Designing a minibinder against the NmrA-like domain-containing protein of Hericium alpestre

The starting design is an 89-residue minibinder with four strands and two helices, set against an NmrA-like domain-containing protein from Hericium alpestre. The structures and binding effects described here come from a computer model and are plausible estimates, not measurements.

Target: MQNLSIPSTLESHVLPIAFSSTILQGFLDLHDLAAVAASILLSPADHIRARYELVGVNCTYADVAQALTIYSLEHGGEPVECVRVPKEVALKAMEDRGVIRDDFGRRALEVMFDYYDTRGIPGSTNILRWLLGREPTTWEGLIKRELDTASK

Starting design: MDDYFFFHGPVFIDVDGPDDDDSELDIIFYLPDFGVFTLRVNPADGLPDDLEDLLERFFVDDFDRFNEEVFEPVDHFFRRALELLREEQ

The predicted pose of the binder on its target:
């Protein structure tokens, strides 16, 4: 599961990324994905041959850091800062963990980070809203859900 | 220790199966940076009362198990990179 490590980010006060924090990106909450999957299974014929693009929110990583900061300050913590790391250092960390296996894989990740840095990967939120029958989960809602639950 | 509850980038879904509610279908998920995951279910075998909750746990618990080589979060690598930079200072 590709995700932001919310507890580690709050503990360190740092949200590290290998691309611009001001370029628009698309995000989808896991619970909203599960809700869509459940809706399809409850009425399969309505969805046969469908192709859906699912995005819950388009925002920047700076917006994500701001949402984390709001939660952190409300709970006696510190602000969260986006910190840009050099792409080459991020790629080295991936190589050290065995994620990058050859030169093609490395170049693919470089191109992908460059794409995040220049265009971003936002998407349409209309299909998710239609399938859910409600507004998608917000970053504020996701953060509260996961951190308030974890404190139990 | 770290919990992972969202995707960066659009998720695409294809739904494949016969034009009826009683047959097996595939829900094919195209996940950013992680590839393709297929959920294969026959609703005629019965669906649990807590379906949505079970699917949420499936994505958290079983999805990582099925694709363990790929599921290290991208932010983990960014944090490792930051640690390396600070060690050189």
């Amino acid at each position: 599961m590709q995700n932001l490590s919310i507890p580690s980010t709050l503990e360190s006060h740092v949200l590290p990324i290998a691309f611009s924090s001001t370029i628009l990106q698309g995000f989808l909450d896991l619970h909203d994905l599960a809700a869509v999957a459940a809706s399809i299974l409850l009425s399969p014929a309505d969805h046969i041959r469908a192709r859906y693009e699912l995005v819950g929110v388009n925002c920047t990583y700076a917006d994500v850091a701001q949402a984390l900061t709001i939660y952190s300050l409300e709970h006696g913590g510190e602000p969260v800062e986006c910190v840009r790391v050099p792409k080459e250092v991020a790629l080295k960390a991936m190589e050290d963990r065995g994620v990058i296996r050859d030169d093609f894989g490395r170049r693919a990740l470089e191109v992908m980070f460059d794409y995040y840095d220049t265009r971003g990967i936002p998407g349409s939120t209309n299909i998710l809203r239609w399938l859910l029958g409600r507004e998608p989960t917000t970053w504020e809602g996701l953060i509260k859900r996961e951190l308030d639950t974890a404190s139990k | 220790m770290d919990d992972y509850f969202f995707f960066h980038g659009p998720v695409f879904i294809d739904v494949d199966g016969p034009d009826d509610d009683d047959s097996e279908l595939d829900i094919i998920f195209y996940l950013p940076d992680f590839g393709v995951f297929t959920l294969r279910v026959n609703p005629a075998d019965g669906l649990p009362d807590d379906l949505e909750d079970l699917l949420e746990r499936f994505f958290v618990d079983d999805f990582d198990r099925f694709n363990e080589e790929v599921f290290e979060p991208v932010d983990h690598f960014f944090r490792r990179a930051l640690e390396l930079l600070r060690e050189e200072q």

The binder's first two strands pair, backbone to backbone, with target strands around Leu28 and Tyr52. Its third strand and first helix cover the target helix running through Leu33, Ala37 and Leu41, while its second helix reaches target Pro16, Val89 and Arg97. Each step edits the incumbent, the best design so far. Edited positions always belong to the binder.

1. What does Phe5→Lys/Asp14→Pro do? Phe5 makes a backbone hydrogen bond with target Leu30 and rests against Glu146, while Asp14 forms a salt bridge with target Arg51. Result: The variant is predicted to bind far worse and is dropped. The model cannot place it reliably. Proline fits poorly within a strand and may disrupt the pairing, though the lysine could also contribute.

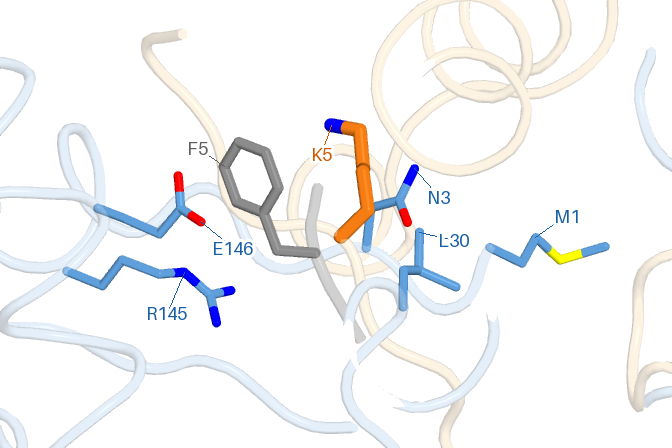
Phe5→Lys near target Leu30, Arg145 and Glu146, with the old side chain gray, the new one orange and target residues blue. Each close-up shows one of several predicted models, with close polar atoms joined by dashes; the text goes by what most predictions agree on, which may be fewer bonds.

2. How does Phe5→Ile/Ile13→Pro/Pro32→His/Glu52→Arg fare? Phe5 adjoins target Leu30 and Glu146, Ile13 pairs with target Tyr52 and touches Leu54, Pro32 has no steady partner, and Glu52 meets target Ala35. Result: Predicted binding is far worse, so the incumbent stays. No dependable pose emerges. Proline lacks the backbone NH used in strand pairing, which makes position 13 one suspect among the edits.

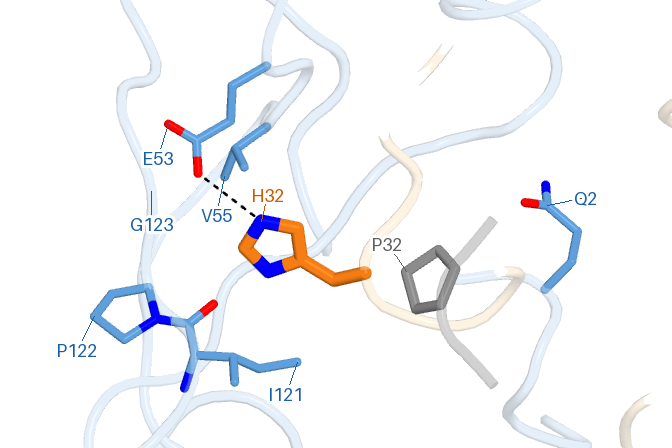
Pro32→His near target Val55, Ile121 and Pro122.

3. What comes of Asp3→Ser/Phe6→Met/Pro10→Ala/Ile13→Leu? Asp3 grazes the target's N-terminus, and Phe6 lies against target Asn3, Leu4, Phe27 and Trp139. Pro10 touches target Glu53, Val55 and Ile121, and Ile13 pairs with target Tyr52. Result: This design is predicted to bind about as well, and is not kept. Met6 trades target Asn3 and Leu4 for Leu28, Asp29 and Leu142. Leu13 preserves the pairing and adds target Ile40, while Ala10 retains only Glu53. Gains and losses may cancel.

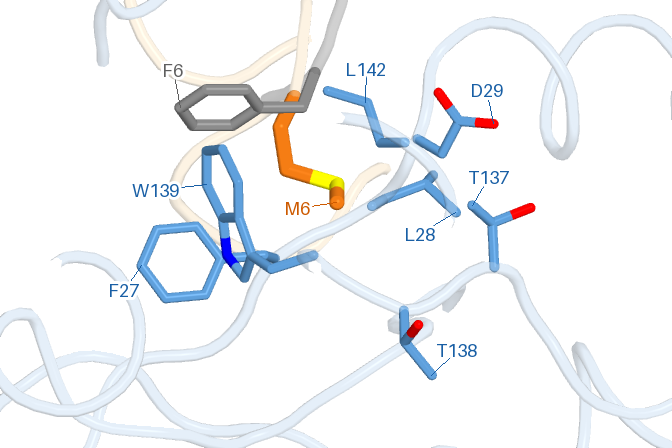
Phe6→Met among target Phe27, Leu28, Trp139 and Leu142.

4. What is the effect of Pro32→Leu/Asp33→Ser? Pro32 has no lasting target contact, while Asp33 touches target Met112 and hydrogen-bonds to Tyr116. Result: The pair is predicted to bind worse and is set aside. Leu32 reaches target Ile121, but Ser33 loses the hydrogen bond and only brushes Met112. Reduced contact there, or a loop less constrained without its proline, could be responsible.

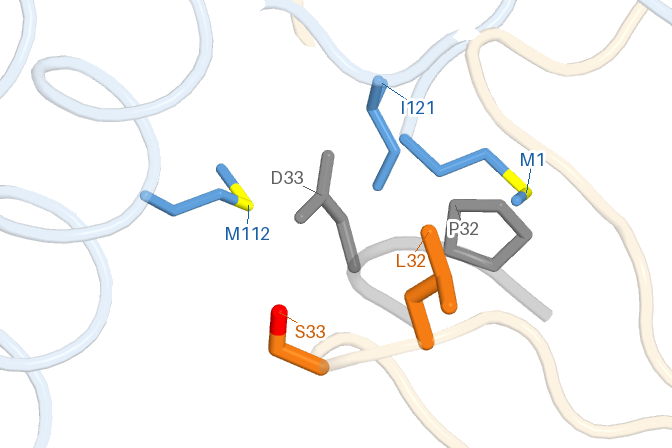
Pro32→Leu/Asp33→Ser near target Met1, Met112 and Ile121, with the old binder laid onto the new pose.

5. Where does Val41→Lys/Asp62→Asn/His76→Leu lead? Val41 touches target Leu41, Asp62 has no regular partner, and His76 skims target Arg97. Result: Predicted binding is essentially unchanged, and the incumbent stands. Lys41 still meets target Leu41, probably through the hydrocarbon part of its side chain. Neither Asn62 nor Leu76 engages the target.

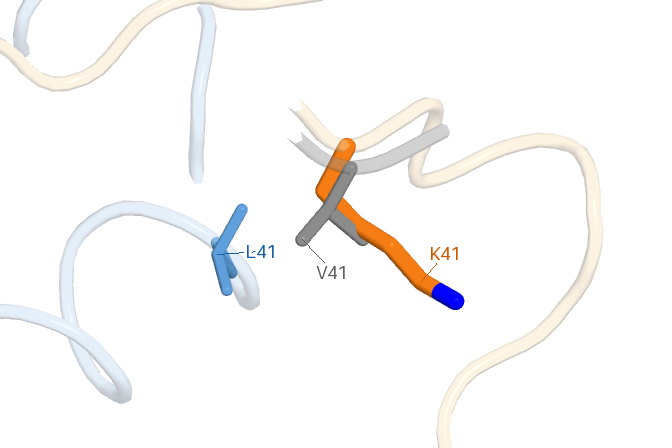
Val41→Lys beside target Leu41.

6. What happens with Asp33→Leu/Val60→Leu/Arg79→Lys? Asp33 contacts target Met112 and Tyr116, and Val60 just reaches target Leu30. Arg79 hydrogen-bonds to target Thr9 and touches Pro16. Result: The variant is expected to bind much like the incumbent, which remains. Leu33 meets target Met1 and Met112, Leu60 settles against Leu30, and Lys79 loses its partners. The hydrogen bond to Tyr116 thus seems dispensable, at least when nonpolar contact replaces it.

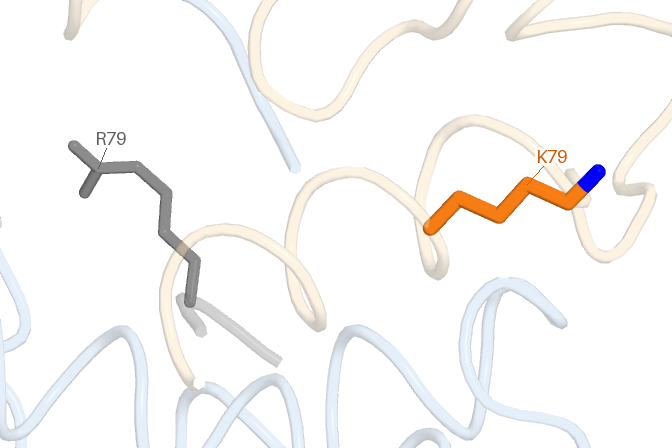
Arg79→Lys, with the old binder laid onto the new pose and no target residue near enough to draw.

7. How does the design respond to Phe6→Tyr/Leu25→Ile/Phe29→Tyr/Glu72→Lys? Phe6 touches target Phe27 and Trp139, Leu25 meets target Pro44, and Phe29 covers target Leu33 and Ala37. Glu72 forms a salt bridge with target Arg97. Result: It is predicted to bind far worse, and the edits are discarded. Its placement is too uncertain to read contacts from. Hydroxyl groups in nonpolar surroundings and a charge reversal facing arginine are both plausible causes.

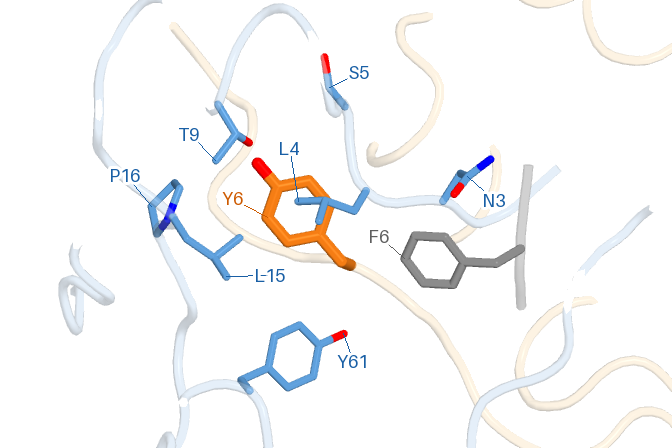
Phe6→Tyr near target Asn3, Leu4 and Tyr61, with the variant laid onto the earlier design's pose.

8. What does Phe6→Met/Pro43→Gly/Leu51→Ile bring? Phe6 sits by target Phe27 and Trp139, Pro43 by target Pro44, and Leu51 against target Ala38, Leu41 and Leu42. Result: Binding is predicted to be worse, and nothing carries forward. Met6 makes the same contacts as in step 3, but Gly43 leaves target Pro44 and Ile51 loses Ala38. Thinner coverage of that part of the target is the likelier cost.

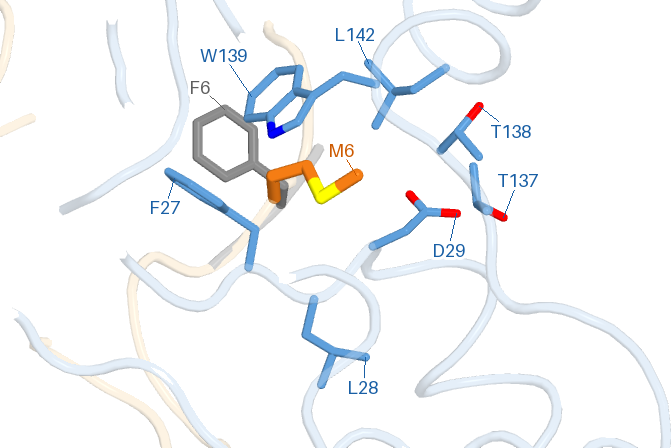
Phe6→Met beside target Phe27, Asp29, Trp139 and Leu142.

9. What follows from Asp2→Gln/Phe63→Leu/Arg79→Lys? Asp2 brushes target Pro7, Phe63 touches target Met1, and Arg79 contacts target Thr9 and Pro16. Result: The model predicts about the same binding, so the incumbent holds. None of the new side chains has a steady partner, suggesting that these contacts near the target's N-terminus contribute little.

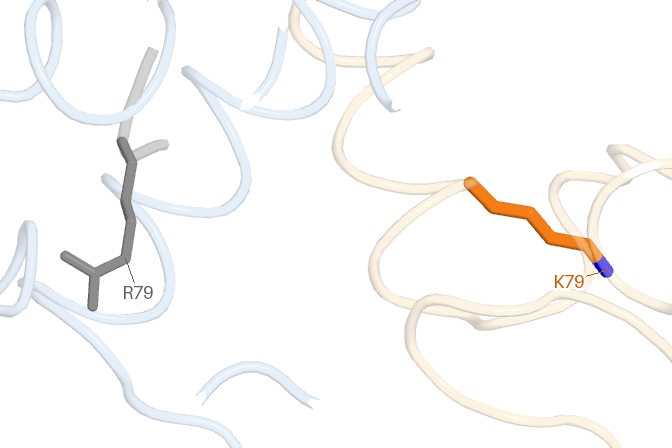
Arg79→Lys, shown with the old binder laid onto the new pose and no target residue within drawing range.

10. How does Pro43→Ile/Arg80→Lys turn out? Pro43 rests on target Pro44, and Arg80 on target Ala93. Result: Predicted binding stays roughly level, and the pair is not adopted. Ile43 keeps the Pro44 contact, which a nonpolar side chain may suffice to supply. Lys80 disengages, and binder Asp19 loses its salt bridge with target Arg49 at no evident net cost.

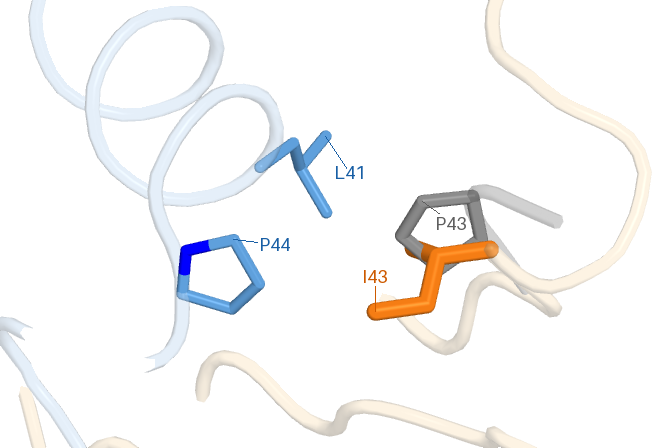
Pro43→Ile near target Leu41 and Pro44.

11. What does Asp2→Pro/His8→Asn/Leu82→Ile do? Asp2 grazes target Pro7, and Leu82 touches target Val85. His8 sits among target Phe19, Phe27 and Tyr116, hydrogen-bonding to Gln25 and Tyr61. Result: The variant is predicted to bind worse and goes no further. Asn8 keeps those hydrogen bonds and adds others, but loses target Phe19. Ile82 loses its contact, and Pro2 only skims target Arg97. Histidine's ring may fill the aromatic pocket better, although that edit is not tested alone.

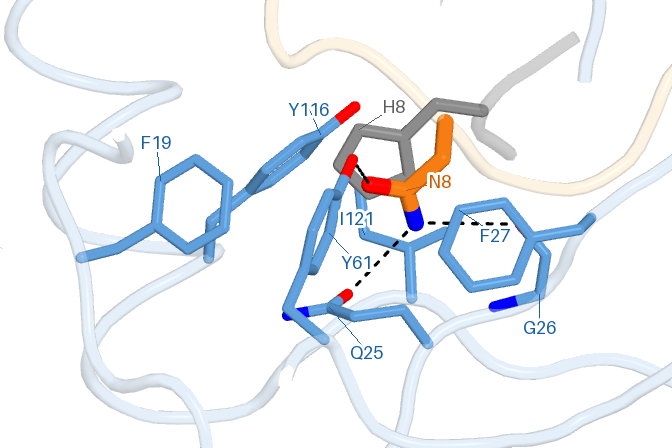
His8→Asn among target Phe19, Gln25, Phe27, Tyr61 and Tyr116.

12. What comes of Pro10→Leu/Asp19→Ser/Arg79→Tyr? Pro10 touches target Glu53, Val55 and Ile121, Asp19 forms a salt bridge with target Arg49, and Arg79 contacts target Thr9 and Pro16. Result: Far worse binding is predicted, leaving the incumbent in place. The pose shifts: Leu10 loses target Ile121, Ser19 has no partner, and Tyr79 just reaches target Arg101. Binder Phe5 loses its backbone bond to target Leu30, and binder Phe6 leaves Phe27 and Trp139. A bulky residue between the first two strands may disturb their seating.

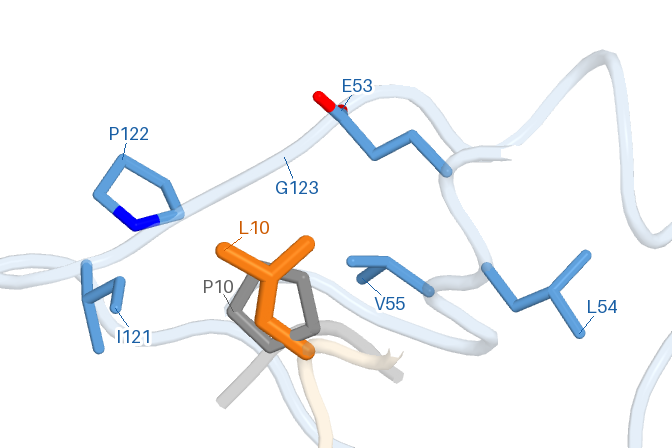
Pro10→Leu near target Glu53, Val55 and Ile121.

13. How does Phe7→Asn/Pro10→Val fare? Phe7 pairs with target Leu28 and covers Leu30 and Leu33, while Pro10 meets target Glu53, Val55 and Ile121. Result: This pair is predicted to bind worse and is dropped. Val10 retains proline's partners, but Asn7 only grazes target Gly26 and Phe27. The backbone bonds to target Leu28 and Leu30 disappear, suggesting that phenylalanine's nonpolar contacts help hold the strand down.

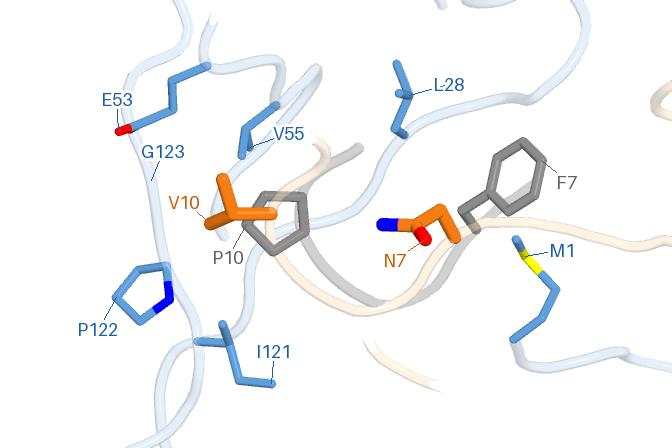
Phe7→Asn/Pro10→Val near target Leu28, Glu53, Val55 and Ile121.

14. What happens with Leu39→Gln/Leu47→Glu/Val60→Ile/Leu84→Ile? Leu39 brushes target Leu41, Leu47 touches target Leu41 and Leu42, Val60 skims target Leu30, and Leu84 meets target Val89. Result: Little change in binding is predicted, and the incumbent stays. None of the new residues holds a contact, and binder Leu51 loses target Ala38 and Leu42. Small gains at target Met1 and Leu33 may compensate, but the contacts do not clearly explain the tolerance.

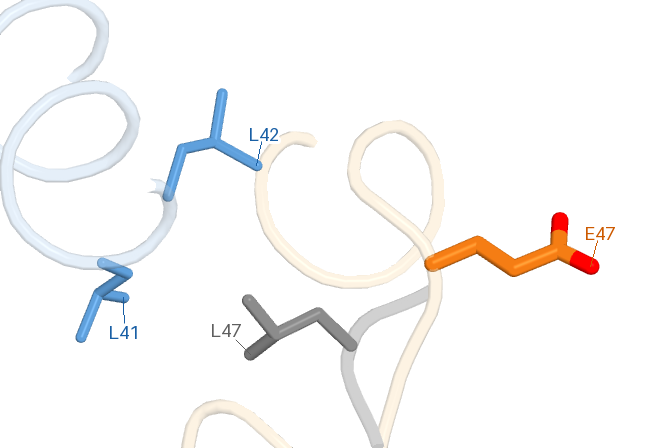
Leu47→Glu beside target Leu41 and Leu42.

15. What is the effect of Val15→His/Phe34→Trp/Ala81→Ile? Val15 pairs with target Arg49 and Ala50 while nestling against Ile40, His47 and Ile48. Phe34 touches target Met1, and Ala81 meets target Val85, Val89 and Ala90. Result: The design is predicted to bind far worse and is not retained. The model finds no trustworthy arrangement. Every edit adds bulk, and crowding around position 15 could pry the second strand away.

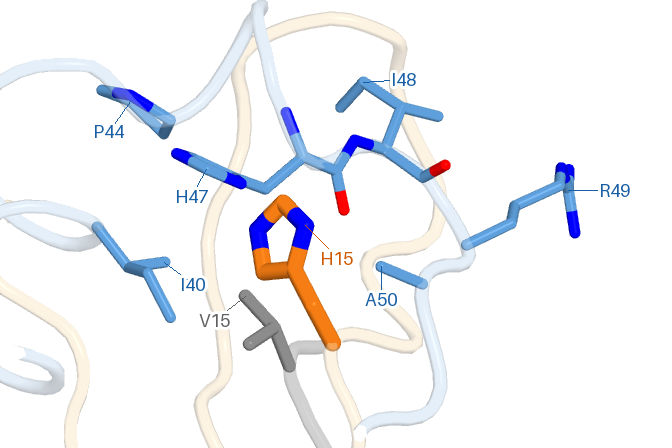
Val15→His among target Ile40, His47, Ile48 and Ala50.

16. Where does Phe6→Met/Pro73→Gln/Leu85→Val lead? Phe6 contacts target Asn3, Leu4, Phe27 and Trp139, Pro73 grazes target Met1 and Asn3, and Leu85 touches target Pro86. Result: The variant is predicted to bind better and becomes the incumbent. Met6 again reaches target Leu28, Asp29 and Leu142. The pose shifts, with the second helix now on the target helix: Gln73 brushes Leu30, and Val85 meets Ala38, Leu41 and Leu42. Removing a helical proline may permit this move. Met6 brings no overall gain in steps 3 and 8, so it cannot simply take the credit.

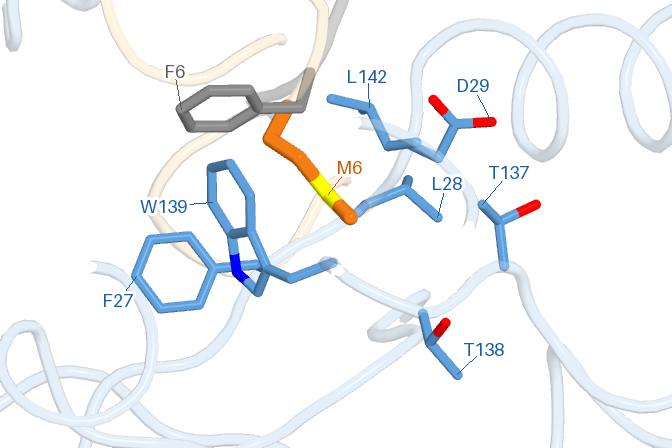
Phe6→Met against target Phe27, Leu28, Asp29, Trp139 and Leu142.

17. What does Phe77→Leu/Glu88→Ala bring? In the new pose, Phe77 covers target Leu30, Leu33, Ala34 and Ala37, and Glu88 touches target Leu42. Result: Predicted binding is better, and both edits carry forward. Leu77 keeps those partners except Ala37, Ala88 still meets Leu42, and binder Val15 regains target Ile40. Smaller, helix-friendly residues and less charge beside a leucine may ease the fit, though the contacts change too little to settle it.

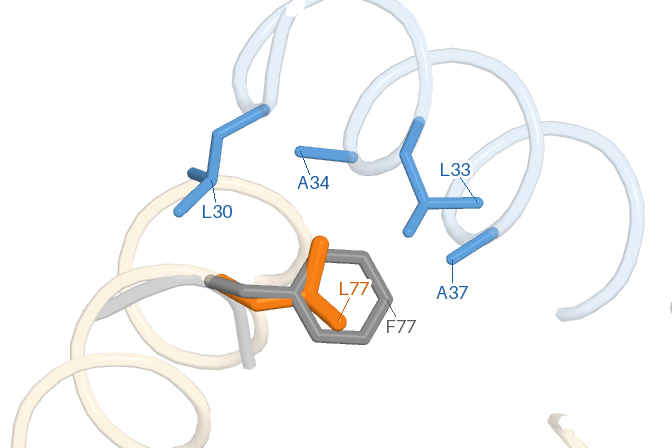
Phe77→Leu against target Leu30, Leu33, Ala34 and Ala37.

18. How does Tyr4→Ser/Asp14→Thr/Asp64→Ser/Ala81→Leu turn out? Tyr4 now only skims target Asn3 and Leu4, and Asp14 forms its salt bridge with target Arg51. Asp64 has no steady partner, and Ala81 touches target Ala34. Result: This design is predicted to bind better and takes over as incumbent. Ser4 hydrogen-bonds to target His31 and Glu146, and the Ser64 backbone to target Arg101. Thr14 touches Arg51 without the salt bridge. Leu81 spans target Ala37, Ala38 and Leu41, while binder Val85 loses its contacts. The extra bulk at 81, unlike that in step 15, now faces small alanines that probably leave room for it, but the gain belongs to the whole set.

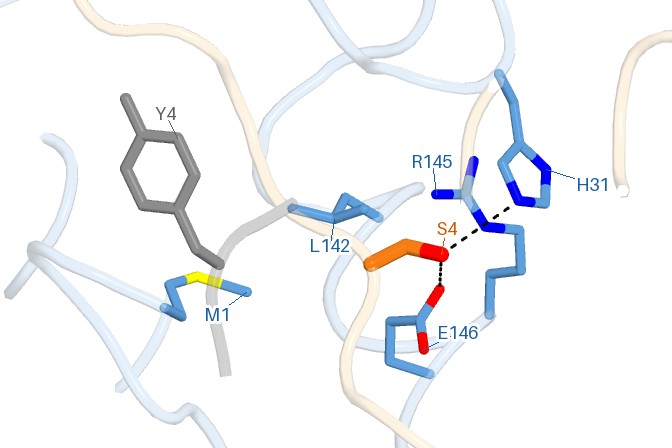
Tyr4→Ser near target His31, Leu142 and Glu146, with the old binder laid onto the new pose.

The best design overall is that of step 18, combining the edits of steps 16, 17 and 18. It is predicted to bind far better than the start, with a confidently modelled interface.

Final design: MDDSFMFHGPVFITVDGPDDDDSELDIIFYLPDFGVFTLRVNPADGLPDDLEDLLERFFVDDFSRFNEEVFEQVDHLFRRLLELVREAQ

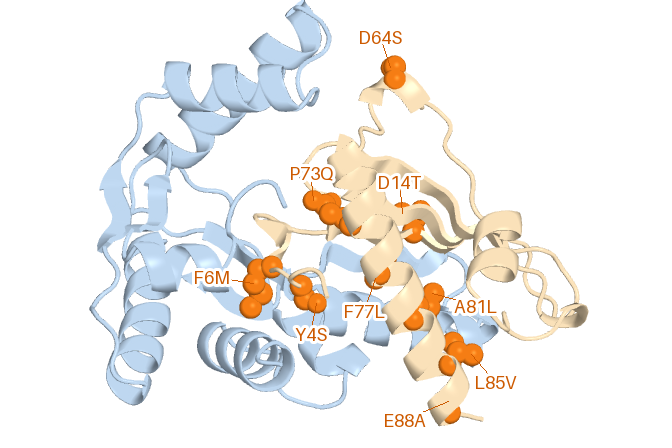
The whole final complex, with the target pale blue, the binder pale orange and side chains that differ from the start as orange spheres.

What does this target want from a binder? The predictions favor backbone pairing from binder positions 5 to 15, along target Gly26 to Leu30 and Arg49 to Leu54. The best design supports this with nonpolar methionine at 6 beside target Trp139, phenylalanine at 7 over target Leu30 and Leu33, and histidine at 8 in the aromatic pocket, bonding to target Gln25 and Tyr61. It keeps a compact proline at 10 and branched nonpolar residues at 11, 13 and 15.

The predictions also favor nonpolar cover for the target helix from Leu30 to Leu42, supplied by binder Phe29, leucines at 77, 81 and 84, and alanine at 88. At the rim, a small hydrogen-bonding residue at 4 suits target His31 and Glu146, while the salt bridge to target Arg51 appears optional.

Judging from edits made in combination, the changes to avoid are proline within the second strand, a small polar residue at 7, loss of the ring at 8, extra bulk at 10 or 15, and hydroxyl groups on the nonpolar contacts at 6 and 29.